# Shaping a nanobody against signal peptidase I

The target is signal peptidase I from unclassified Euryarchaeota.

Target sequence: MFPLARFRVVDDSMEPTLKPGDYVVVNRWAYRFRDPREGEVVLLRSPEGPRFLLKRVVNVVDREKVFVLGDNLERSRDSRHFGPVHRSAILGRVLLTAKP

Starting nanobody, numbered sequentially along the chain: EVQLVESGGGLVQAGGSLRLSCAASGFFLGYQPLGWYRQAPGKQRVVVASIFYLDRTNYPDSVKGRFTISRDNAKNTVYLQMNSLKPEDTAVYYCAKINAYTRRPSHWGQGTQVTVSS

Backbone model:
């Protein structure tokens, strides 16, 4: 299994940091040996349906959960709406962005 | 690590104004709720202003209309504008980083003294 994966940004919840049509490179092994930290951008499974989300870790609640926000605060559905997410829903850390 | 450094306190006559500053380091200010608290001698530390996402602010009735919290993300600094000061506003004022989930302060500055003489 390869540790790096590419994902296309499809919504505007991380603008201006990430725009629809951008690509991100995700390190899927980033959190095998350490916990997520404040400021990191993560790929996660949505707690509200069968989709993936890109959000920023704003606070670490404990070793098990993080509070995440989209950088586009007015257009993001995030932990303000669905609460902290369990770290098992975090699929990896965003390392790089690329525009099309 | 996380640091908060307050400044701008001092002695002022009743009816006067002061502007407190809180320089933050070790985190990006624009994602974090922040607040100003005060502690008078022999009393508990209480909130006097808070600022949350989308610049949503809250004030207790005792200071509403007189105190204004604001932030400058470019300078990573939070301000408290205090107008129409009263002797009962005399206290040590603290800046605090507020945990977004628990809504409780997680990190404190060292405080700055404000003294309002009659």
């Amino acid at each position: 299994m390869f540790p790096l994966a590419r994902f296309r940004v499809v919504d505007d919840s991380m603008e201006p940091t990430l725009k629809p049509g951008d690509y991100v490179v995700v390190n899927r092994w980033a959190y095998r040996f350490r916990d997520p930290r404040e400021g990191e951008v993560v790929l996660l499974r949505s707690p509200e349906g069968p989709r993936f989300l890109l959000k920023r870790v704003v606070n670490v609640v404990d070793r098990e959960k993080v509070f995440v926000l989209g950088d586009n605060l007015e257009r993001s559905r995030d932990s303000r709406h669905f609460g902290p997410v369990h770290r098992s829903a975090i699929l990896g850390r965003v390392l790089l962005t690329a525009k099309p | 690590e996380v640091q908060l450094v307050e400044s701008g306190g001092g002695l002022v006559q009743a009816g006067g104004s002061l502007r407190l500053s809180c320089a933050a380091s070790g985190f990006f200010l624009g994602y974090q709720p922040l607040g100003w608290y005060r502690q008078a001698p022999g009393k508990q530390r209480v909130v006097v202003a808070s600022i949350f996402y989308l610049d949503r602010t809250n004030y207790p009735d005792s200071v509403k209309g007189r105190f204004t919290i604001s932030r400058d993300n470019a300078k990573n600094t939070v301000y408290l504008q205090m107008n129409s000061l009263k002797p009962e506003d005399t206290a040590v004022y603290y800046c605090a980083k507020i945990n977004a989930y628990t809504r409780r302060p997680s990190h404190w500055g060292q405080g700055t003294q404000v003294t309002v003489s009659s």

All structures and mutation effects described here are computed predictions, not measurements.

## 1. L54R, N99L and Y101K

In the starting binder, L54 rests against target L73 and E74, N99 against target N59, and Y101 against target V61, F67 and P84. Replacing all three is predicted to impair binding, so the start remains the baseline. No reliable pose emerges to explain why, though the new charges may suit the nonpolar contacts poorly.

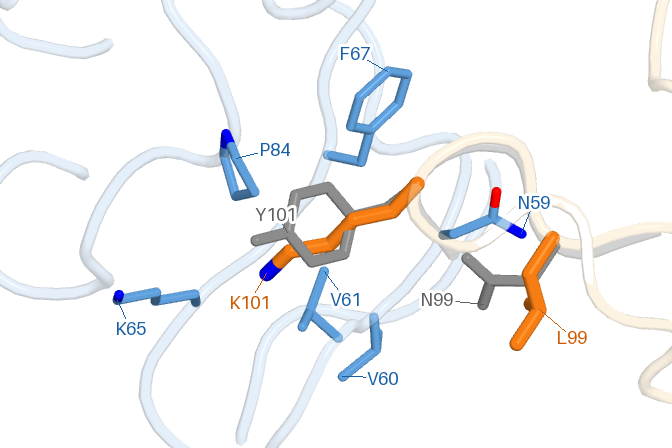
Y101K and N99L overlaid on the earlier pose near target N59, V61 and F67, with old side chains gray, new ones orange and target residues blue. The close-ups each come from a single predicted structure, whose polar contacts are dashed; the discussion ignores those that don't recur across predictions.

## 2. G30R and N99L

Binder G30 has no stable contact, while N99 touches target N59. This variant is predicted to bind better and becomes the baseline. R30 hydrogen-bonds to the backbone of target D71, and L99 keeps the N59 contact. The added bond is a plausible cause, but neither mutation is tested alone.

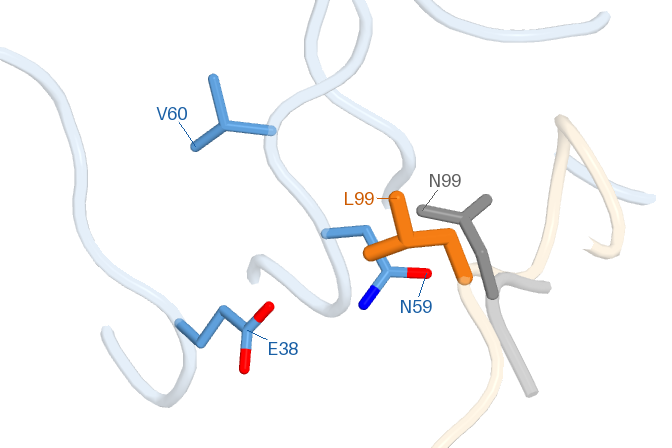
N99L beside target E38, N59 and V60.

## 3. Y31L

Binder Y31 lies against target R56 and D71, hydrogen-bonding to the latter. Leucine leaves predicted binding about the same and is not adopted. L31 touches target R56, V58, L69 and L73, and binder F28 now reaches target R56. Nonpolar packing may offset the lost hydrogen bond.

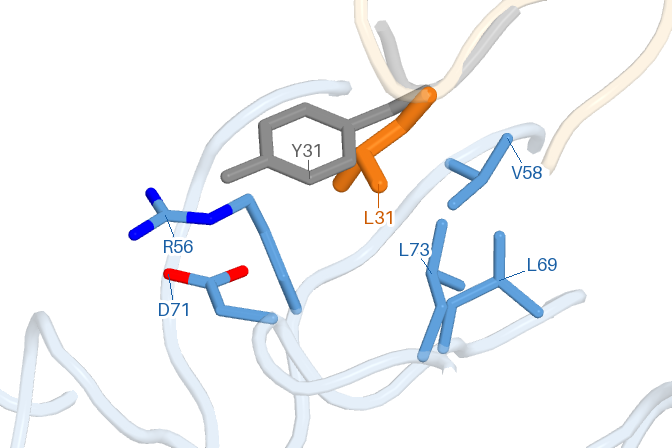
Y31L among target R56, V58, L69, D71 and L73.

## 4. Y53L, A100I and T102N

Binder Y53 contacts target L69 and R80, A100 touches target F67 and bonds through its backbone to N59, and T102 has no consistent partner. The variant greatly outperforms the baseline in silico, and all three mutations carry forward. L53 retains only L69, I100 keeps alanine's partners, and N102 stays free. Isoleucine may cover F67 more fully, though the contacts alone do not explain so large a gain.

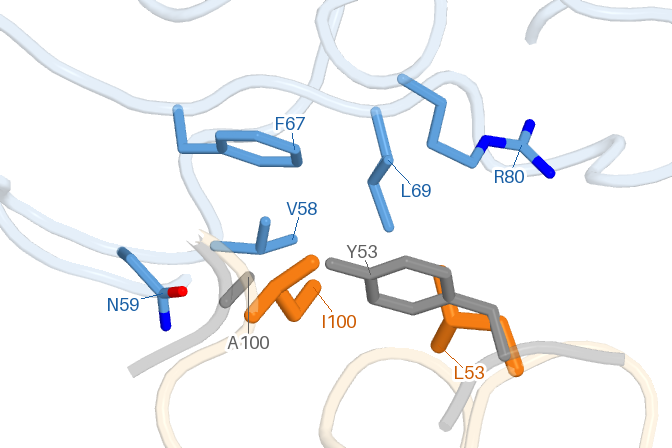
A100I and Y53L near target N59, F67, L69 and R80.

## 5. Y31N, Q32E and Y101W

Binder Y31 contacts target R56, V58 and D71, and Q32 hydrogen-bonds to target N59 and the V58 backbone. Binder Y101 covers target N59, V61 and F67 and bonds to the V61 backbone. Together these mutations are expected to hurt binding severely, and they are dropped. With no dependable pose, lost tyrosine contacts and disturbed hydrogen bonding are only possible causes.

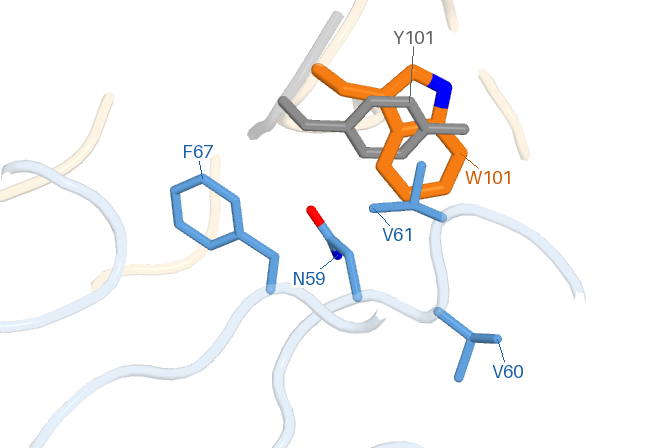
Y101W superimposed on the earlier pose beside target N59, V61 and F67.

## 6. R56K

The binder's own R56 makes no lasting contact with the target. Predicted binding is essentially unchanged with lysine, so the baseline stands. K56 also finds no partner, as suits a conservative swap outside the interface.

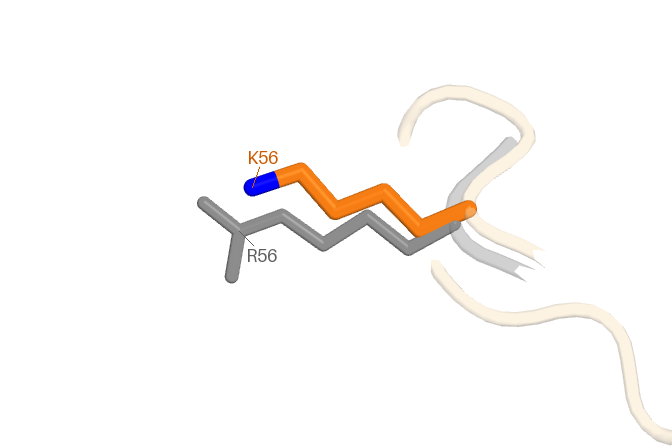
Binder mutation R56K, with no target residue near enough to draw.

## 7. L54D and L99G

Binder L54 leans on target L73 and E74, and L99 on target N59. The variant is predicted to bind far worse and is discarded. Its placement is uncertain, but aspartate could repel E74, while glycine removes a side chain and may loosen the binder's CDR3 loop.

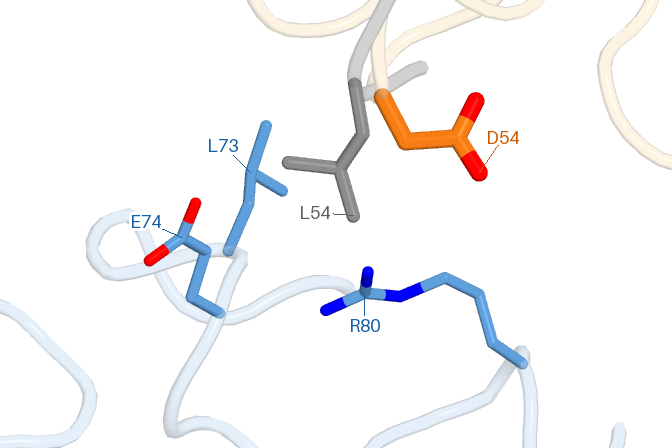
L54D overlaid on the earlier pose near target L73, E74 and R80.

## 8. Y31N, Q32L and Y101W

Binder Y31, Q32 and Y101 hydrogen-bond respectively to target D71, to V58 and N59, and to V61. This combination underperforms badly in silico and is set aside, again without a trustworthy pose. It shares Y31N and Y101W with variant 5, but both variants also remove Q32, so the cause stays unresolved.

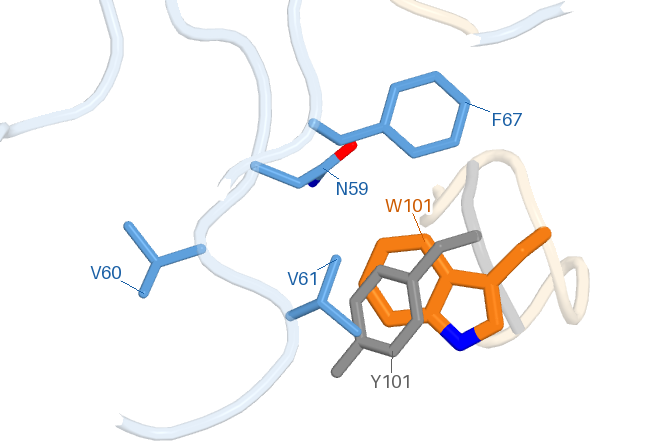
Y101W with target N59, V60, V61 and F67.

## 9. R30K, L53Y and L54N

Binder R30 bonds to the target's D71 backbone and touches L73, while L53 meets target L69 and L54 meets target L73 and E74. The mutations are predicted to impair binding sharply and are not kept.

K30 loses stable contact and N54 only grazes L73, although Y53 reaches L69 and R80. Nearby, binder Y31 leaves target R56 and shifts its bond to the D71 backbone, L99 leaves target N59, and F28 gains target G39 and R56. A weaker hold on the target's D71–E74 loop may underlie the loss.

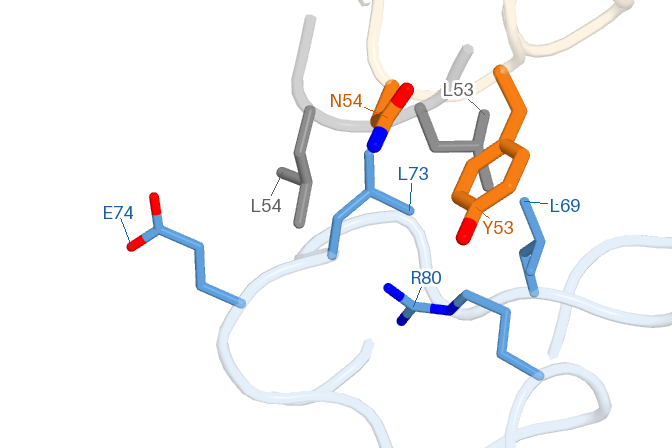
L53Y and L54N beside target L69, L73, E74 and R80.

## 10. L53I, D55G and I100Y

Binder L53 touches target L69, I100 engages target N59 and F67, and D55 has no regular partner. Predicted binding is much worse, and the baseline holds. I53 shifts to target L73, G55 remains free, and Y100 keeps the old contacts while adding target R80. Losing L69, fitting a bulky ring or loosening the loop with glycine could each be costly.

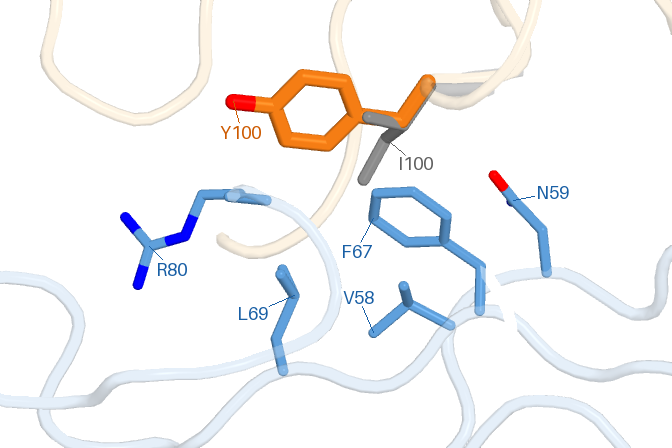
I100Y near target N59, F67, L69 and R80.

## 11. Y101R

Binder Y101 spans target N59, V61 and F67 and bonds to the V61 backbone. Arginine alone is expected to hurt binding greatly and is rejected. No convincing pose is found, but this largely nonpolar patch probably prefers a ring to a flexible, charged chain.

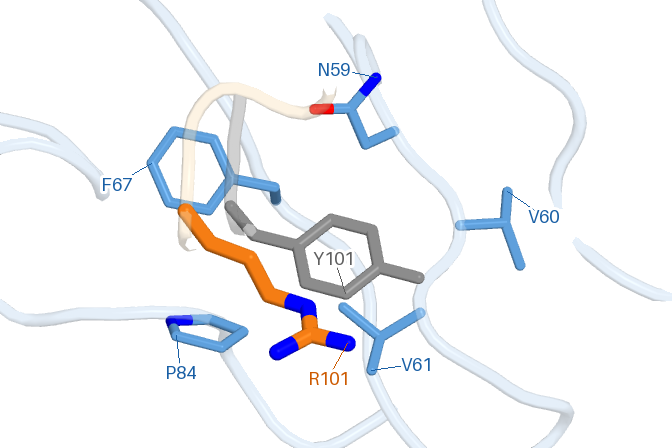
Y101R with target N59, V61, F67 and P84.

## 12. I100A

Binder I100 sits against target F67, with its backbone bonded to target N59. Restoring alanine is predicted to impair binding, so isoleucine stays. A100 keeps both interactions, while binder Y101 gains a backbone bond to N59 and R30 loses target L73. The reversal supports a role for isoleucine in variant 4, probably through burying more nonpolar surface.

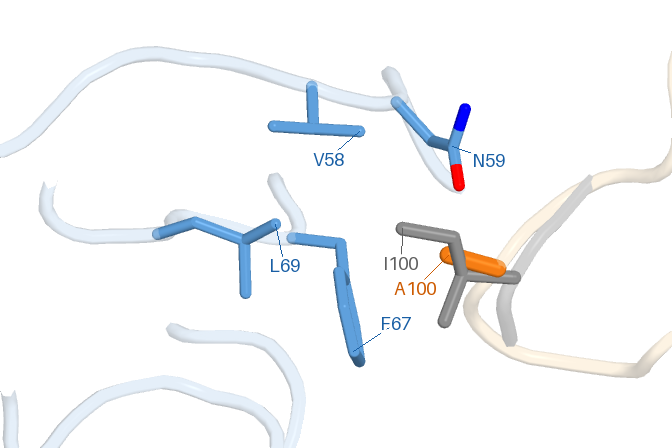
I100A beside target V58, N59, F67 and L69.

## 13. Y31E, L99Q and I100F

Binder Y31 contacts target R56, V58 and D71, while L99 and I100 cover target N59 and F67. In silico the variant underperforms by a wide margin, and it is dropped. Its pose is unresolved; glutamate might repel D71, and phenylalanine might crowd F67.

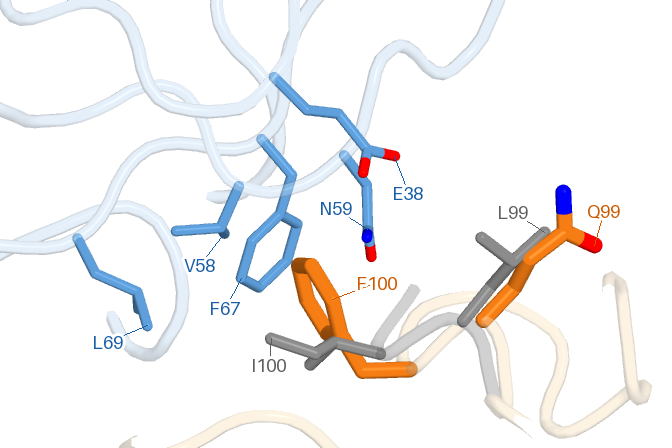
I100F and L99Q placed on the earlier pose near target V58, N59 and F67.

## 14. Y31L

In the present baseline, binder Y31 touches target R56, V58 and D71 and hydrogen-bonds to D71. Leucine is now predicted to improve binding and joins the baseline. L31 nestles against target V58, L69 and L73, and binder L53 gains the L73 contact as R30 loses it. The same mutation was neutral in variant 3, so its value appears to depend on the mutations of variant 4, perhaps because L31 and L53 share a hydrophobic patch.

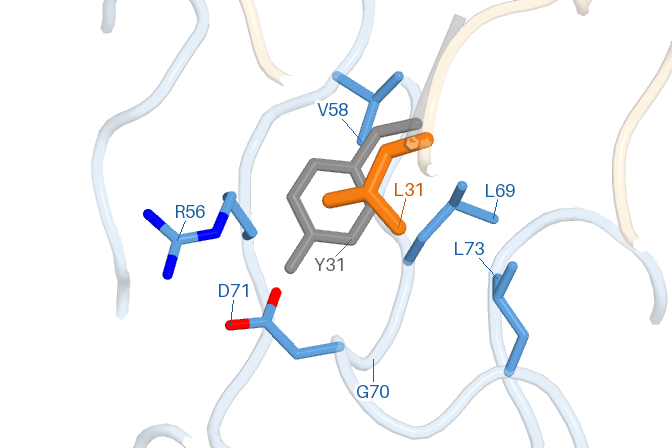
Y31L among target R56, V58, L69, D71 and L73.

## 15. Y101D

Binder Y101 lies across target N59, V61 and F67. The aspartate variant is predicted to bind worse and is not retained. D101 hydrogen-bonds to N59 and still touches V61 and F67, but binder Q32 loses its own bond to N59. As with arginine, a charge seems a poor substitute for the ring.

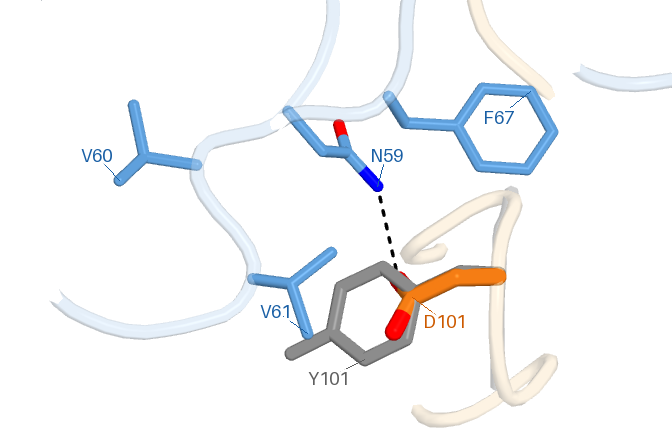
Y101D beside target N59, V60, V61 and F67.

## 16. R30V, L54R and L99N

Binder R30 bonds to the target's D71 backbone, L54 touches target L73 and E74, and L99 touches target N59. A large loss of binding is predicted, leaving the baseline in place. The variant cannot be placed reliably. Valine cannot supply arginine's side-chain hydrogen bond, though losing either leucine may also matter.

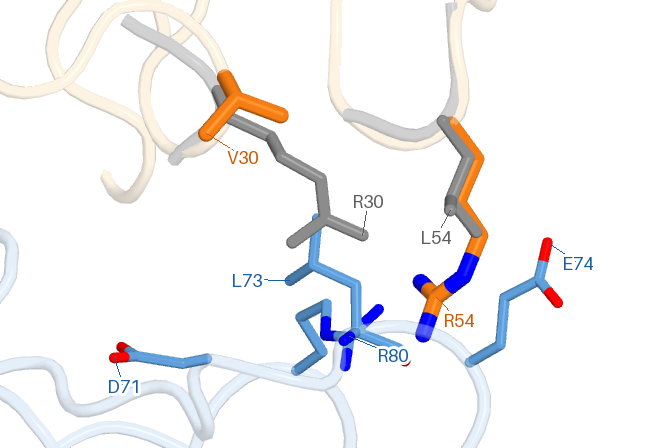
L54R and R30V overlaid on the earlier pose near target D71, L73, E74 and R80.

## 17. F28I, L99V and Y101R

Binder F28 rests on target R56, L99 on target N59, and Y101 on target N59, V61 and F67. The variant underperforms in silico and is not adopted. I28 keeps its partner, V99 scarcely reaches N59, and R101 contacts target F67 and P84. Reduced coverage of N59 and V61 is a plausible cause.

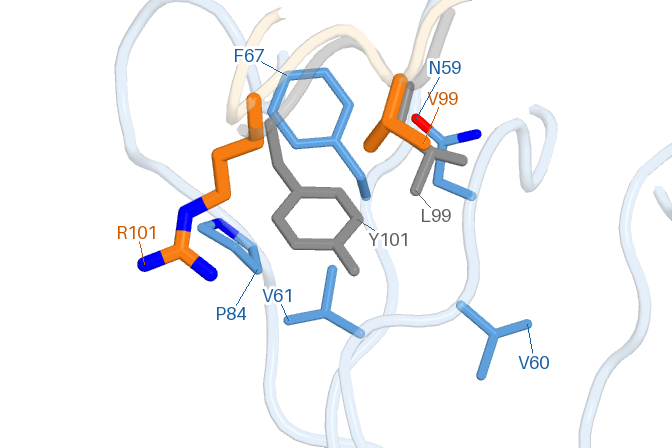
Y101R and L99V near target N59, V61, F67 and P84.

## What the target wants from a binder

The best design is variant 14, which carries G30R, Y31L, Y53L, N99L, A100I and T102N and is predicted to bind far better than the start, with a confidently modelled interface.

Final sequence: EVQLVESGGGLVQAGGSLRLSCAASGFFLRLQPLGWYRQAPGKQRVVVASIFLLDRTNYPDSVKGRFTISRDNAKNTVYLQMNSLKPEDTAVYYCAKILIYNRRPSHWGQGTQVTVSS

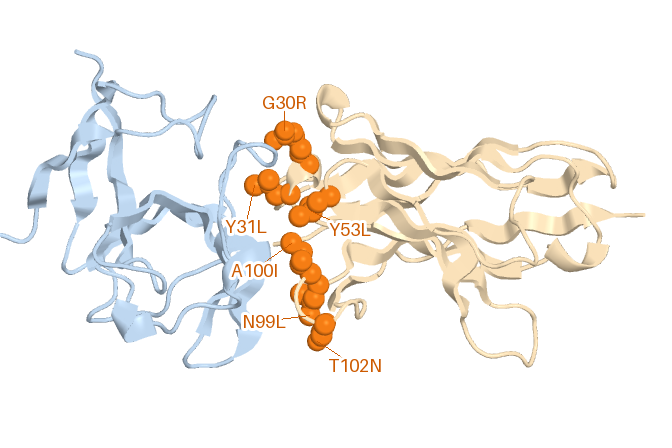
The final complex, with the target pale blue, the binder pale orange and side chains that differ from the start as orange spheres.

The predictions favor leucines at binder positions 31, 53 and 54 over target V58, L69 and L73, although only L31 is tested alone and its benefit depends on context. Around target N59, V61 and F67, they favor isoleucine over alanine at binder position 100 and tyrosine over charged residues at 101, with L99 alongside.

Polar contacts frame this packing: binder R30 bonds to the target's D71 backbone, Q32 bonds to target N59 and the V58 backbone, and the never-mutated K97 forms a salt bridge with target E38.

The clearest things to avoid are a charge at binder position 101 and a shrunken side chain at 100. Polar or charged residues at 54, aromatic rings at 100 and replacements of R30 or Q32 also accompany worse predicted binding, but are seen only alongside other mutations.